Researcher: The starting design is a 94-residue minibinder against PerR, a peroxide stress regulator of the FUR family, from Candidatus Bipolaricaulota.

Target sequence: MITIIMSRRTLTAKQQQVLEALQGRTDHPTAEEIYRSLRNQGHRTSLATVYRALRALAEDGRVAEVRGLGADRFDPVPSAHYHLFCTRCSGVYDADVPYQDDLDNLPARDRFRVTGHEVTFYGVCGSCSNHKEEHDGQSR

Starting binder sequence: PSLIERLRDLYIENGAELLKAVKFSDGDEEYSFLFPGDVRAILHVKERNGTIYLFLASSENASDELVERIGSKVAEVARKNTKRPVTIYIFYVN

Predicted structure:
Amino acid sequence: MITIIMSRRTLTAKQQQVLEALQGRTDHPTAEEIYRSLRNQGHRTSLATVYRALRALAEDGRVAEVRGLGADRFDPVPSAHYHLFCTRCSGVYDADVPYQDDLDNLPARDRFRVTGHEVTFYGVCGSCSNHKEEHDGQSR
Amino acid sequence: PSLIERLRDLYIENGAELLKAVKFSDGDEEYSFLFPGDVRAILHVKERNGTIYLFLASSENASDELVERIGSKVAEVARKNTKRPVTIYIFYVN
Repeated sequence: MITIIMSRRTLTAKQQQVLEALQGRTDHPTAEEIYRSLRNQGHRTSLATVYRALRALAEDGRVAEVRGLGADRFDPVPSAHYHLFCTRCSGVYDADVPYQDDLDNLPARDRFRVTGHEVTFYGVCGSCSNHKEEHDGQSR
Repeated sequence: PSLIERLRDLYIENGAELLKAVKFSDGDEEYSFLFPGDVRAILHVKERNGTIYLFLASSENASDELVERIGSKVAEVARKNTKRPVTIYIFYVN
């Protein structure tokens, strides 16, 4: 299967590098993890520069920002899809559930036009299911 | 020849000069090209989780015709030379 994604906006070189580093990742990396990937490729950059590029890409709809799960994470797939969140390790995964476009056809309130939905399933991942949660006493 | 070598040659056959080739420690590969009229292009190849990602960047002075023609030909070469999923990103860079 061939998927073609055409951008209508010009990217800066840093935005290009960040987009390239994020694509193919299924672990929903943080800005720091992306920064480390760019350093491993020999790129000179800072965490702040990487974060600004990610924010710009997200504002442009080229990637998604996954918020509210601890550190902000980024998803190379900007199109709607579903996620799993592990409540024990804070891991984020793609849900292997077909996206259901028809949920946007809800009989909405008058004049409300539904333009999308998001679903996150909460639970315990396989790794955490095999281990008891340890109490760490203090978290800072 | 590999898919990547075929794609590199595709650019050259369409008027580009290869300026630089880089293979990164993570396995990504990147080719920098120059087309007539000082039009620069970059082919970046990433392979993750069984999917091939092709990033086709062109300088702002590239004509839409050139960008679309190269993109279409890249898709055709990919379709003919791999059964793996391929995602092609096409964009301009300043």

How does it sit?

Modeller: Every structure and outcome here comes from computational prediction, and none from an experiment. The binder's fifth strand, V86 to V93, pairs backbone to backbone with the target's N-terminal stretch. The face of the binder's sheet, including H44, K46, Y53 and F55, lies against target E20, Q23 and G24, at the end of a helix. Nearby, binder F24, S25, D26 and D28 meet target N40 and Q41.

Researcher: What does F24→Q do, in the first strand?

Modeller: Predicted binding is reduced. The ring of F24 rests against target Q41, whereas glutamine finds no lasting partner. Binder K46 also loses its hydrogen bond to the backbone of target E20. A flexible, polar side chain seems a poor replacement for a flat packing surface, and the starting design remains the reference.

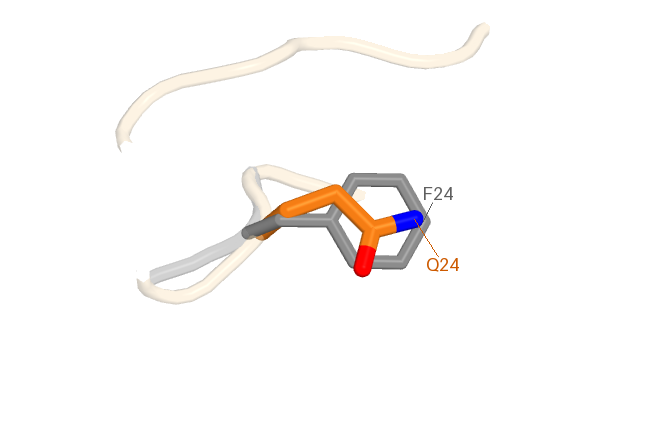
F24→Q with the old binder overlaid on the new pose, the old side chain gray and the new one orange; target residues, blue in these close-ups, are too distant to appear here. Here and below, any dashes link polar atoms that lie close in one sampled model; the discussion ignores those that don't recur across predictions.

Researcher: And F24→T + S25→L?

Modeller: This mutant also has reduced predicted binding. Threonine makes no stable contact. Leucine lies against target Q41, but the serine's hydrogen bond to the backbone of target N40 is gone, as is the K46 bond to target E20. Either substitution could be responsible, and neither is kept.

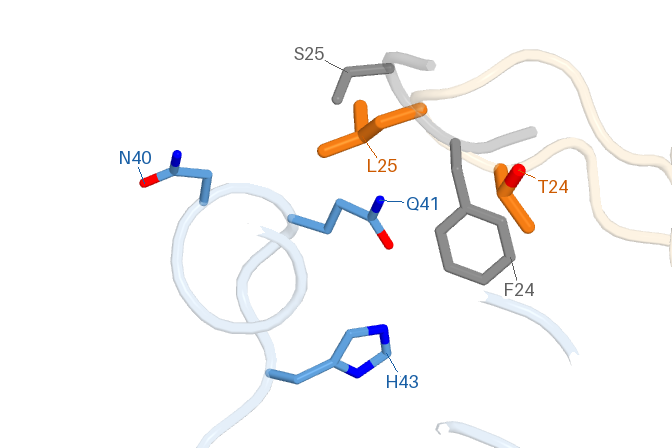
F24→T + S25→L beside target N40, Q41 and H43.

Researcher: What about R84→K, in the loop before the fifth strand?

Modeller: Predicted binding is improved, and this becomes the reference. Both arginine and lysine only graze target M1. The gain appears elsewhere, as binder K46 adds hydrogen bonds to the backbone of target A21 and Q23. A lysine suits the free carbonyls at a helix end, but the contacts don't explain how position 84 brings this about.

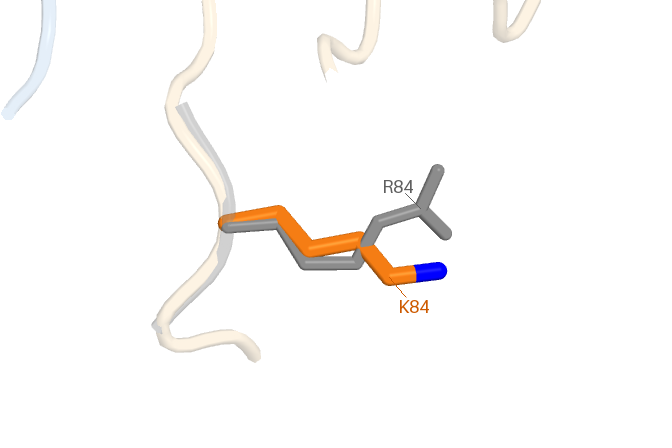
R84→K, with no target residue near enough to be drawn.

Researcher: How does A57→Y + T87→A fare, in the fourth and fifth strands?

Modeller: Predicted binding is greatly reduced, and no reliable complex emerges. In the reference, A57 just reaches target Q16, and T87 brushes target T3 and I5. Tyrosine may crowd the target helix, or alanine may weaken the strand; the pair leaves this unresolved.

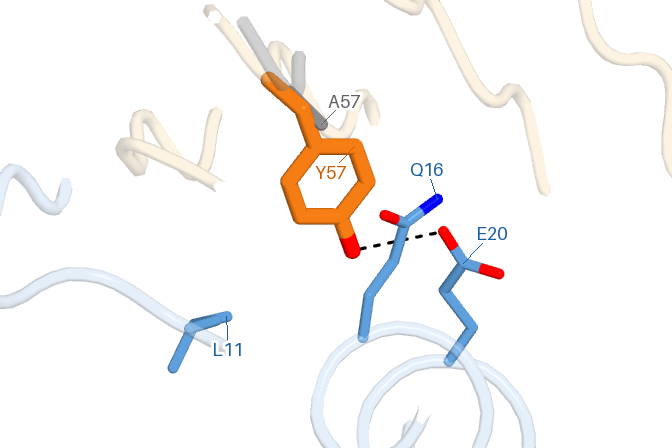
A57→Y near target L11, Q16 and E20.

Researcher: And F24→Y?

Modeller: Predicted binding is essentially unchanged. Tyrosine keeps the contact with target Q41 and extends to target H43, without evident benefit. Set beside the glutamine result, this suggests that the aromatic ring is what counts. The reference keeps F24.

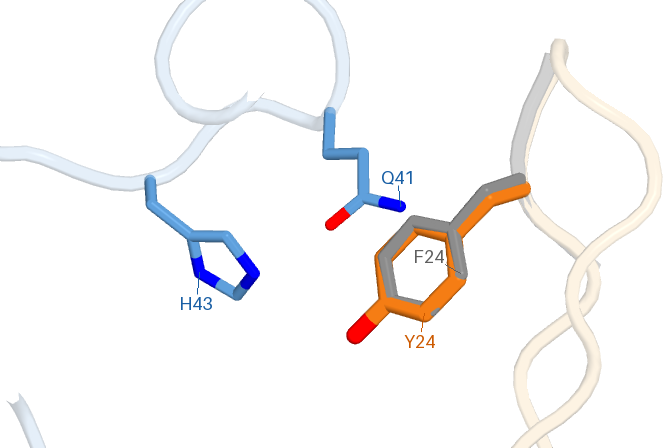
F24→Y beside target Q41 and H43.

Researcher: What happens with I88→Q + N94→Y, the latter at the binder's C terminus?

Modeller: The pair gives reduced predicted binding. Glutamine preserves the backbone pairing and the contact with target I4, but loses isoleucine's packing against target I2. Tyrosine spreads from target T10 onto L11 and T12, while binder E60 loses its hydrogen bond to target T10 and binder E68 its salt bridge to target R8. A polar group among the target's isoleucines is a plausible cost, though either substitution may contribute.

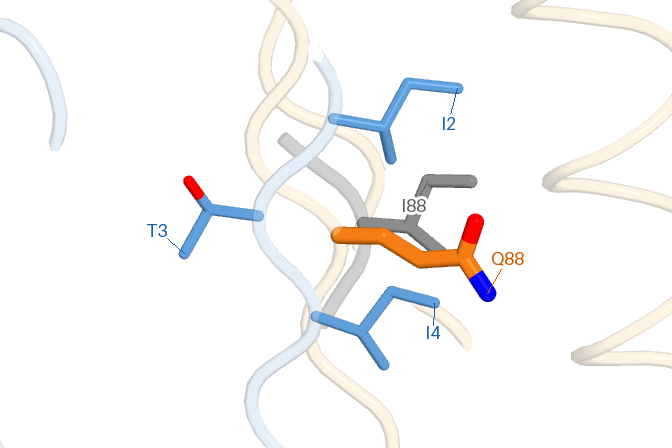
I88→Q beside target I2, T3 and I4.

Researcher: What does Y89→N do, midway along the fifth strand?

Modeller: It gives improved predicted binding and joins K84 in the reference. Tyrosine lies against target I5 and Q23 and hydrogen-bonds to the latter. Asparagine keeps a bond to target Q23 and adds one to target R62. Its neighbours make new contacts too: binder Y53 with target Q23, F55 with target L19, and T87 with target I5. A compact amide probably lets the surfaces settle closer while satisfying polar partners.

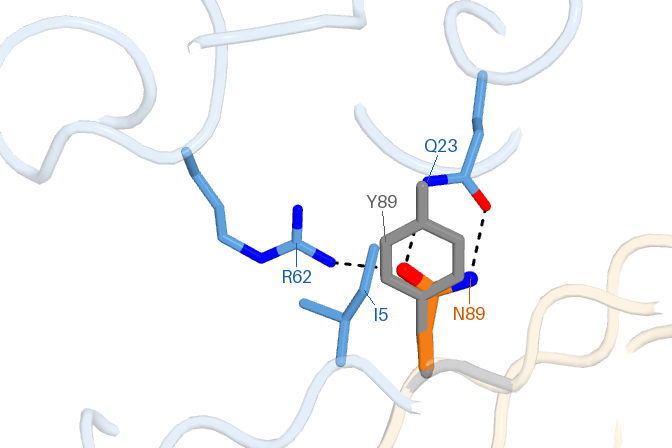
Y89→N among target I5, Q23 and R62.

Researcher: And P1→M + F91→D?

Modeller: Predicted binding is improved, so both are carried forward. Binder position 1 has no persistent target contact either way. F91 rests on target L11 and Q16; aspartate retains the L11 contact, hydrogen-bonds to target S7 and forms a salt bridge with target R62. Binder A57 now packs against target Q16, and V93 against target A13. Pairing a negative charge with the arginine is the likelier explanation, although no mutant separates the two substitutions.

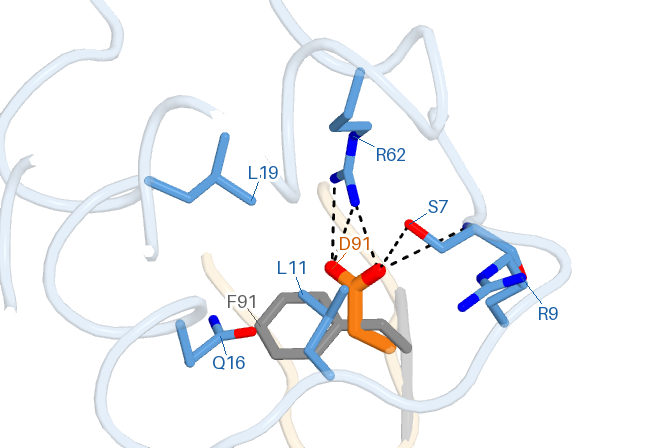
F91→D among target S7, R9, L11, Q16, L19 and R62.

Researcher: How about V93→H, at the end of that strand?

Modeller: Predicted binding is sharply reduced, with no dependable placement of the binder. Valine fits against target A13 and Q16 at the start of the helix. A larger, polar ring probably cannot share that space, so valine stays.

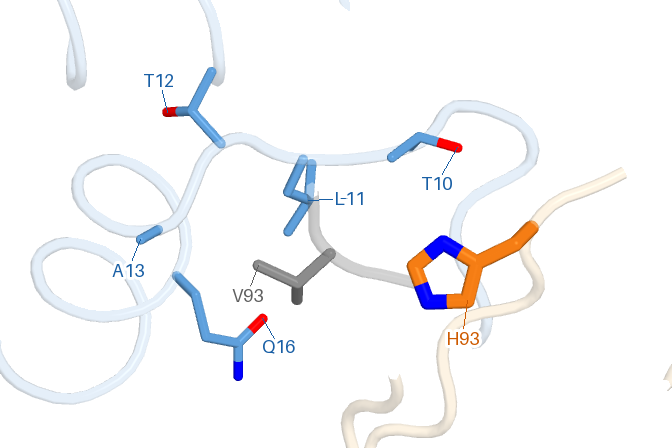
V93→H overlaid on the reference pose, near target T10, L11, T12, A13 and Q16.

Researcher: What does N89→Q give?

Modeller: Reduced predicted binding. Glutamine still bonds to target Q23 and now touches target I5, but it loses target R62. The contacts of binder F55 with target L19 and binder T87 with target I5 disappear, as with tyrosine here. The amide chemistry is the same as asparagine's, so the extra length is the likely problem.

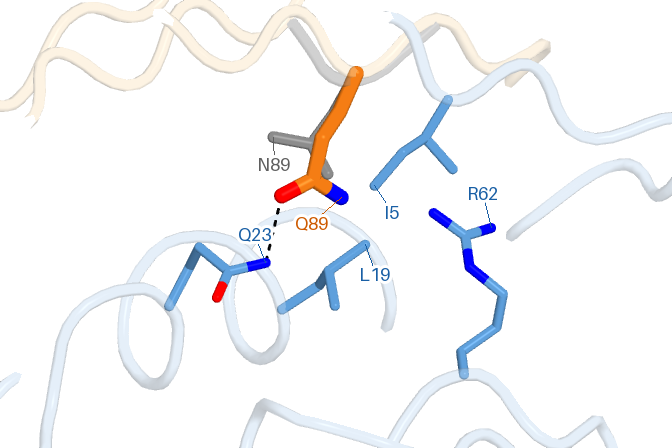
N89→Q among target I5, L19, Q23 and R62.

Researcher: And V86→A, where the fifth strand begins?

Modeller: Here predicted binding is greatly reduced, and the complex has no trustworthy arrangement. V86 pairs with the backbone of target M1 and T3 and packs against target I2. Alanine has the same backbone groups, but offers less hydrophobic surface and favors strands less, which may loosen this end of the pairing.

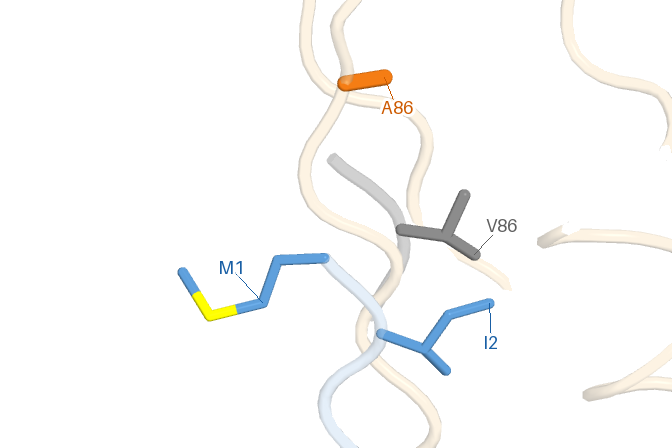
V86→A overlaid on the reference pose, beside target M1 and I2.

Researcher: What about F55→Y + A75→V, in the fourth strand and second helix?

Modeller: Predicted binding is reduced by a wide margin, leaving no credible structure of the complex. F55 lies across target L19, E20 and Q23, where an added hydroxyl could be buried without a partner. A75 only skims target I2 and I4, and valine might crowd them or disturb the binder's helix. Either could account for the loss.

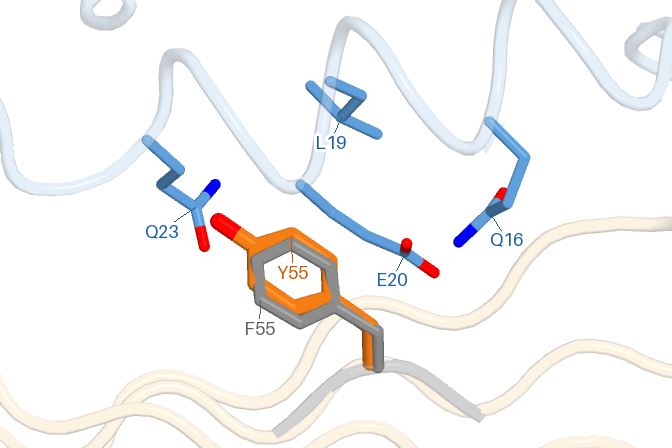
F55→Y overlaid on the reference pose, near target Q16, L19, E20 and Q23.

Researcher: How does V45→M + N89→D do?

Modeller: Predicted binding is strongly reduced, and the binder's position becomes uncertain. V45, in the third strand, has no regular target contact, so methionine might act through the binder's fold. Aspartate could in principle pair with target R62, but it lacks asparagine's hydrogen-bond donor and puts another negative charge beside binder D91. The two effects can't be separated.

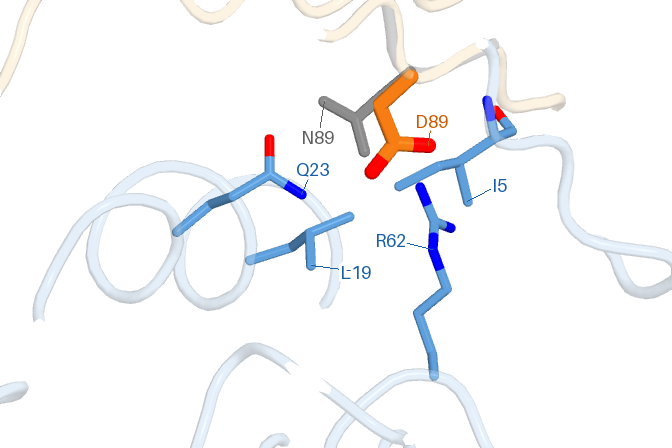
N89→D overlaid on the reference pose, among target I5, L19, Q23 and R62.

Researcher: And E60→V + I88→N?

Modeller: The result is greatly reduced predicted binding, without a convincing complex. Valine cannot make the side-chain hydrogen bond that E60, in a loop, forms with target T10. Asparagine replaces the hydrophobic side chain that meets target I2 and I4. Both mutants with a polar residue at 88 lose ground, though each carries another substitution.

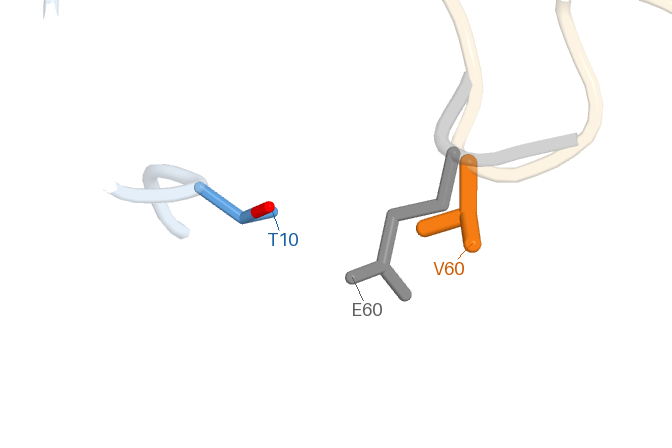
E60→V overlaid on the reference pose, beside target T10.

Researcher: What happens with F24→Q + D28→I?

Modeller: Predicted binding is much reduced. The ring's packing and the aspartate's hydrogen bond, both with target Q41, are lost, and neither replacement holds a contact. Binder S25 also releases target N40. New contacts from binder R48 to target Q23 and R25 evidently don't compensate. F24→Q alone costs less on the starting design, which hints that D28 matters too, though the backgrounds differ.

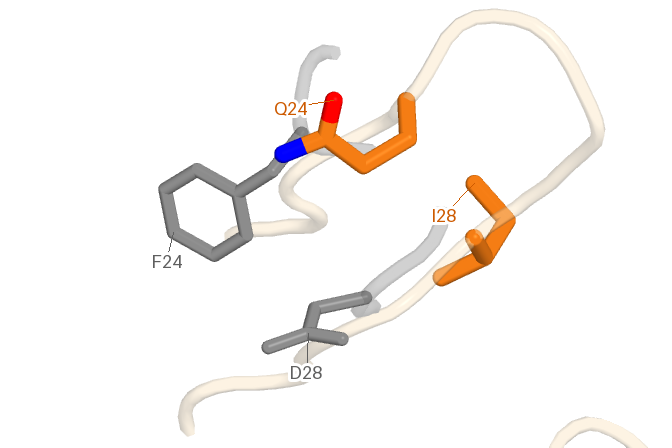
F24→Q + D28→I with the old binder overlaid on the new pose and no target residue near enough to be drawn.

Researcher: How about K84→Q + N89→S?

Modeller: Predicted binding is reduced. Glutamine grazes target M1, just as lysine does. Serine only brushes target I5 and R62, losing asparagine's hydrogen bonds to target Q23 and R62, and binder S25 loses its bond to target N40. Serine looks too short for the site, but the loss of charge at 84 may also count.

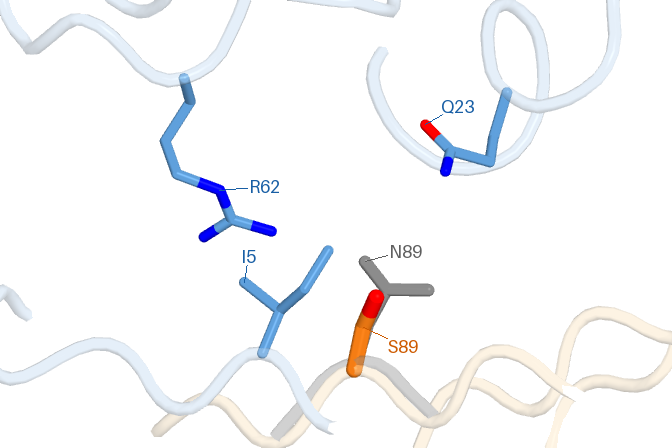
N89→S among target I5, Q23 and R62.

Researcher: And Y53→N + V93→I?

Modeller: Predicted binding is greatly reduced, with no well-defined complex. Y53, in the fourth strand, covers target Q23 and G24, a surface that asparagine is probably too small to span. Isoleucine adds bulk where V93 meets target A13 and Q16. That fits the crowding suspected with histidine, but the lost tyrosine could equally explain it.

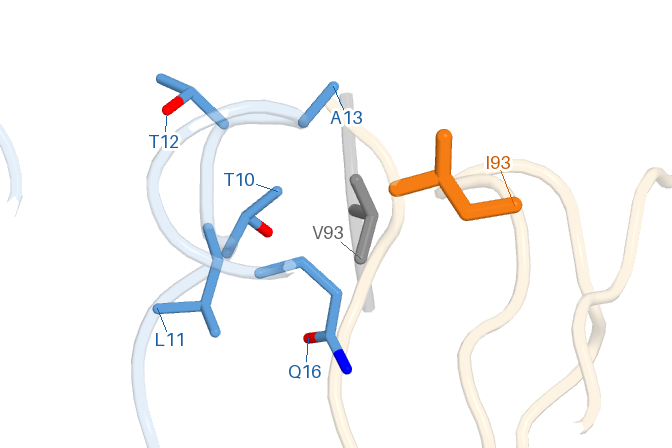
V93→I overlaid on the reference pose, near target T10, L11, T12, A13 and Q16.

Researcher: Which design comes out best overall?

Modeller: The one carrying P1→M + R84→K + Y89→N + F91→D. Its predicted binding is greatly improved over the start, and its interface is modelled with confidence.

Final binder sequence: MSLIERLRDLYIENGAELLKAVKFSDGDEEYSFLFPGDVRAILHVKERNGTIYLFLASSENASDELVERIGSKVAEVARKNTKKPVTINIDYVN

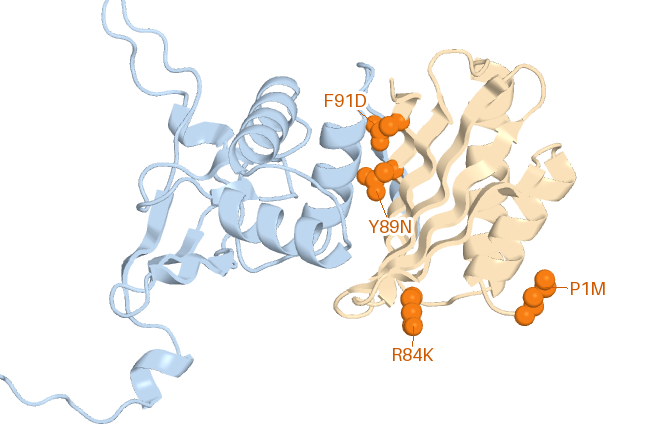
The whole final complex, with the target pale blue, the binder pale orange and the side chains that differ from the start as orange spheres.

Researcher: What does this target want from a binder?

Modeller: The predictions favor an edge strand that pairs with the target's N-terminal stretch, with branched hydrophobic side chains at binder positions 86, 88 and 90 against target I2, I4 and M6. Toward target R62 they favor compact polar residues: asparagine at 89, which also reaches target Q23, and probably aspartate at 91. Valine suits 93, against target A13 and Q16.

Around the target helix, the best design keeps aromatic rings at 53 and 55 and a lysine at 46 for the backbone carbonyls. An aromatic ring at 24, with hydrogen-bonding neighbours, serves target N40 and Q41. Lysine is preferred to arginine at 84, for unclear reasons.

The predictions argue against shrinking V86, lengthening N89, putting histidine at 93 or removing the ring at 24. With less certainty, since the evidence comes from paired substitutions, they also disfavor polar residues at 88 and extra bulk at 55 and 57.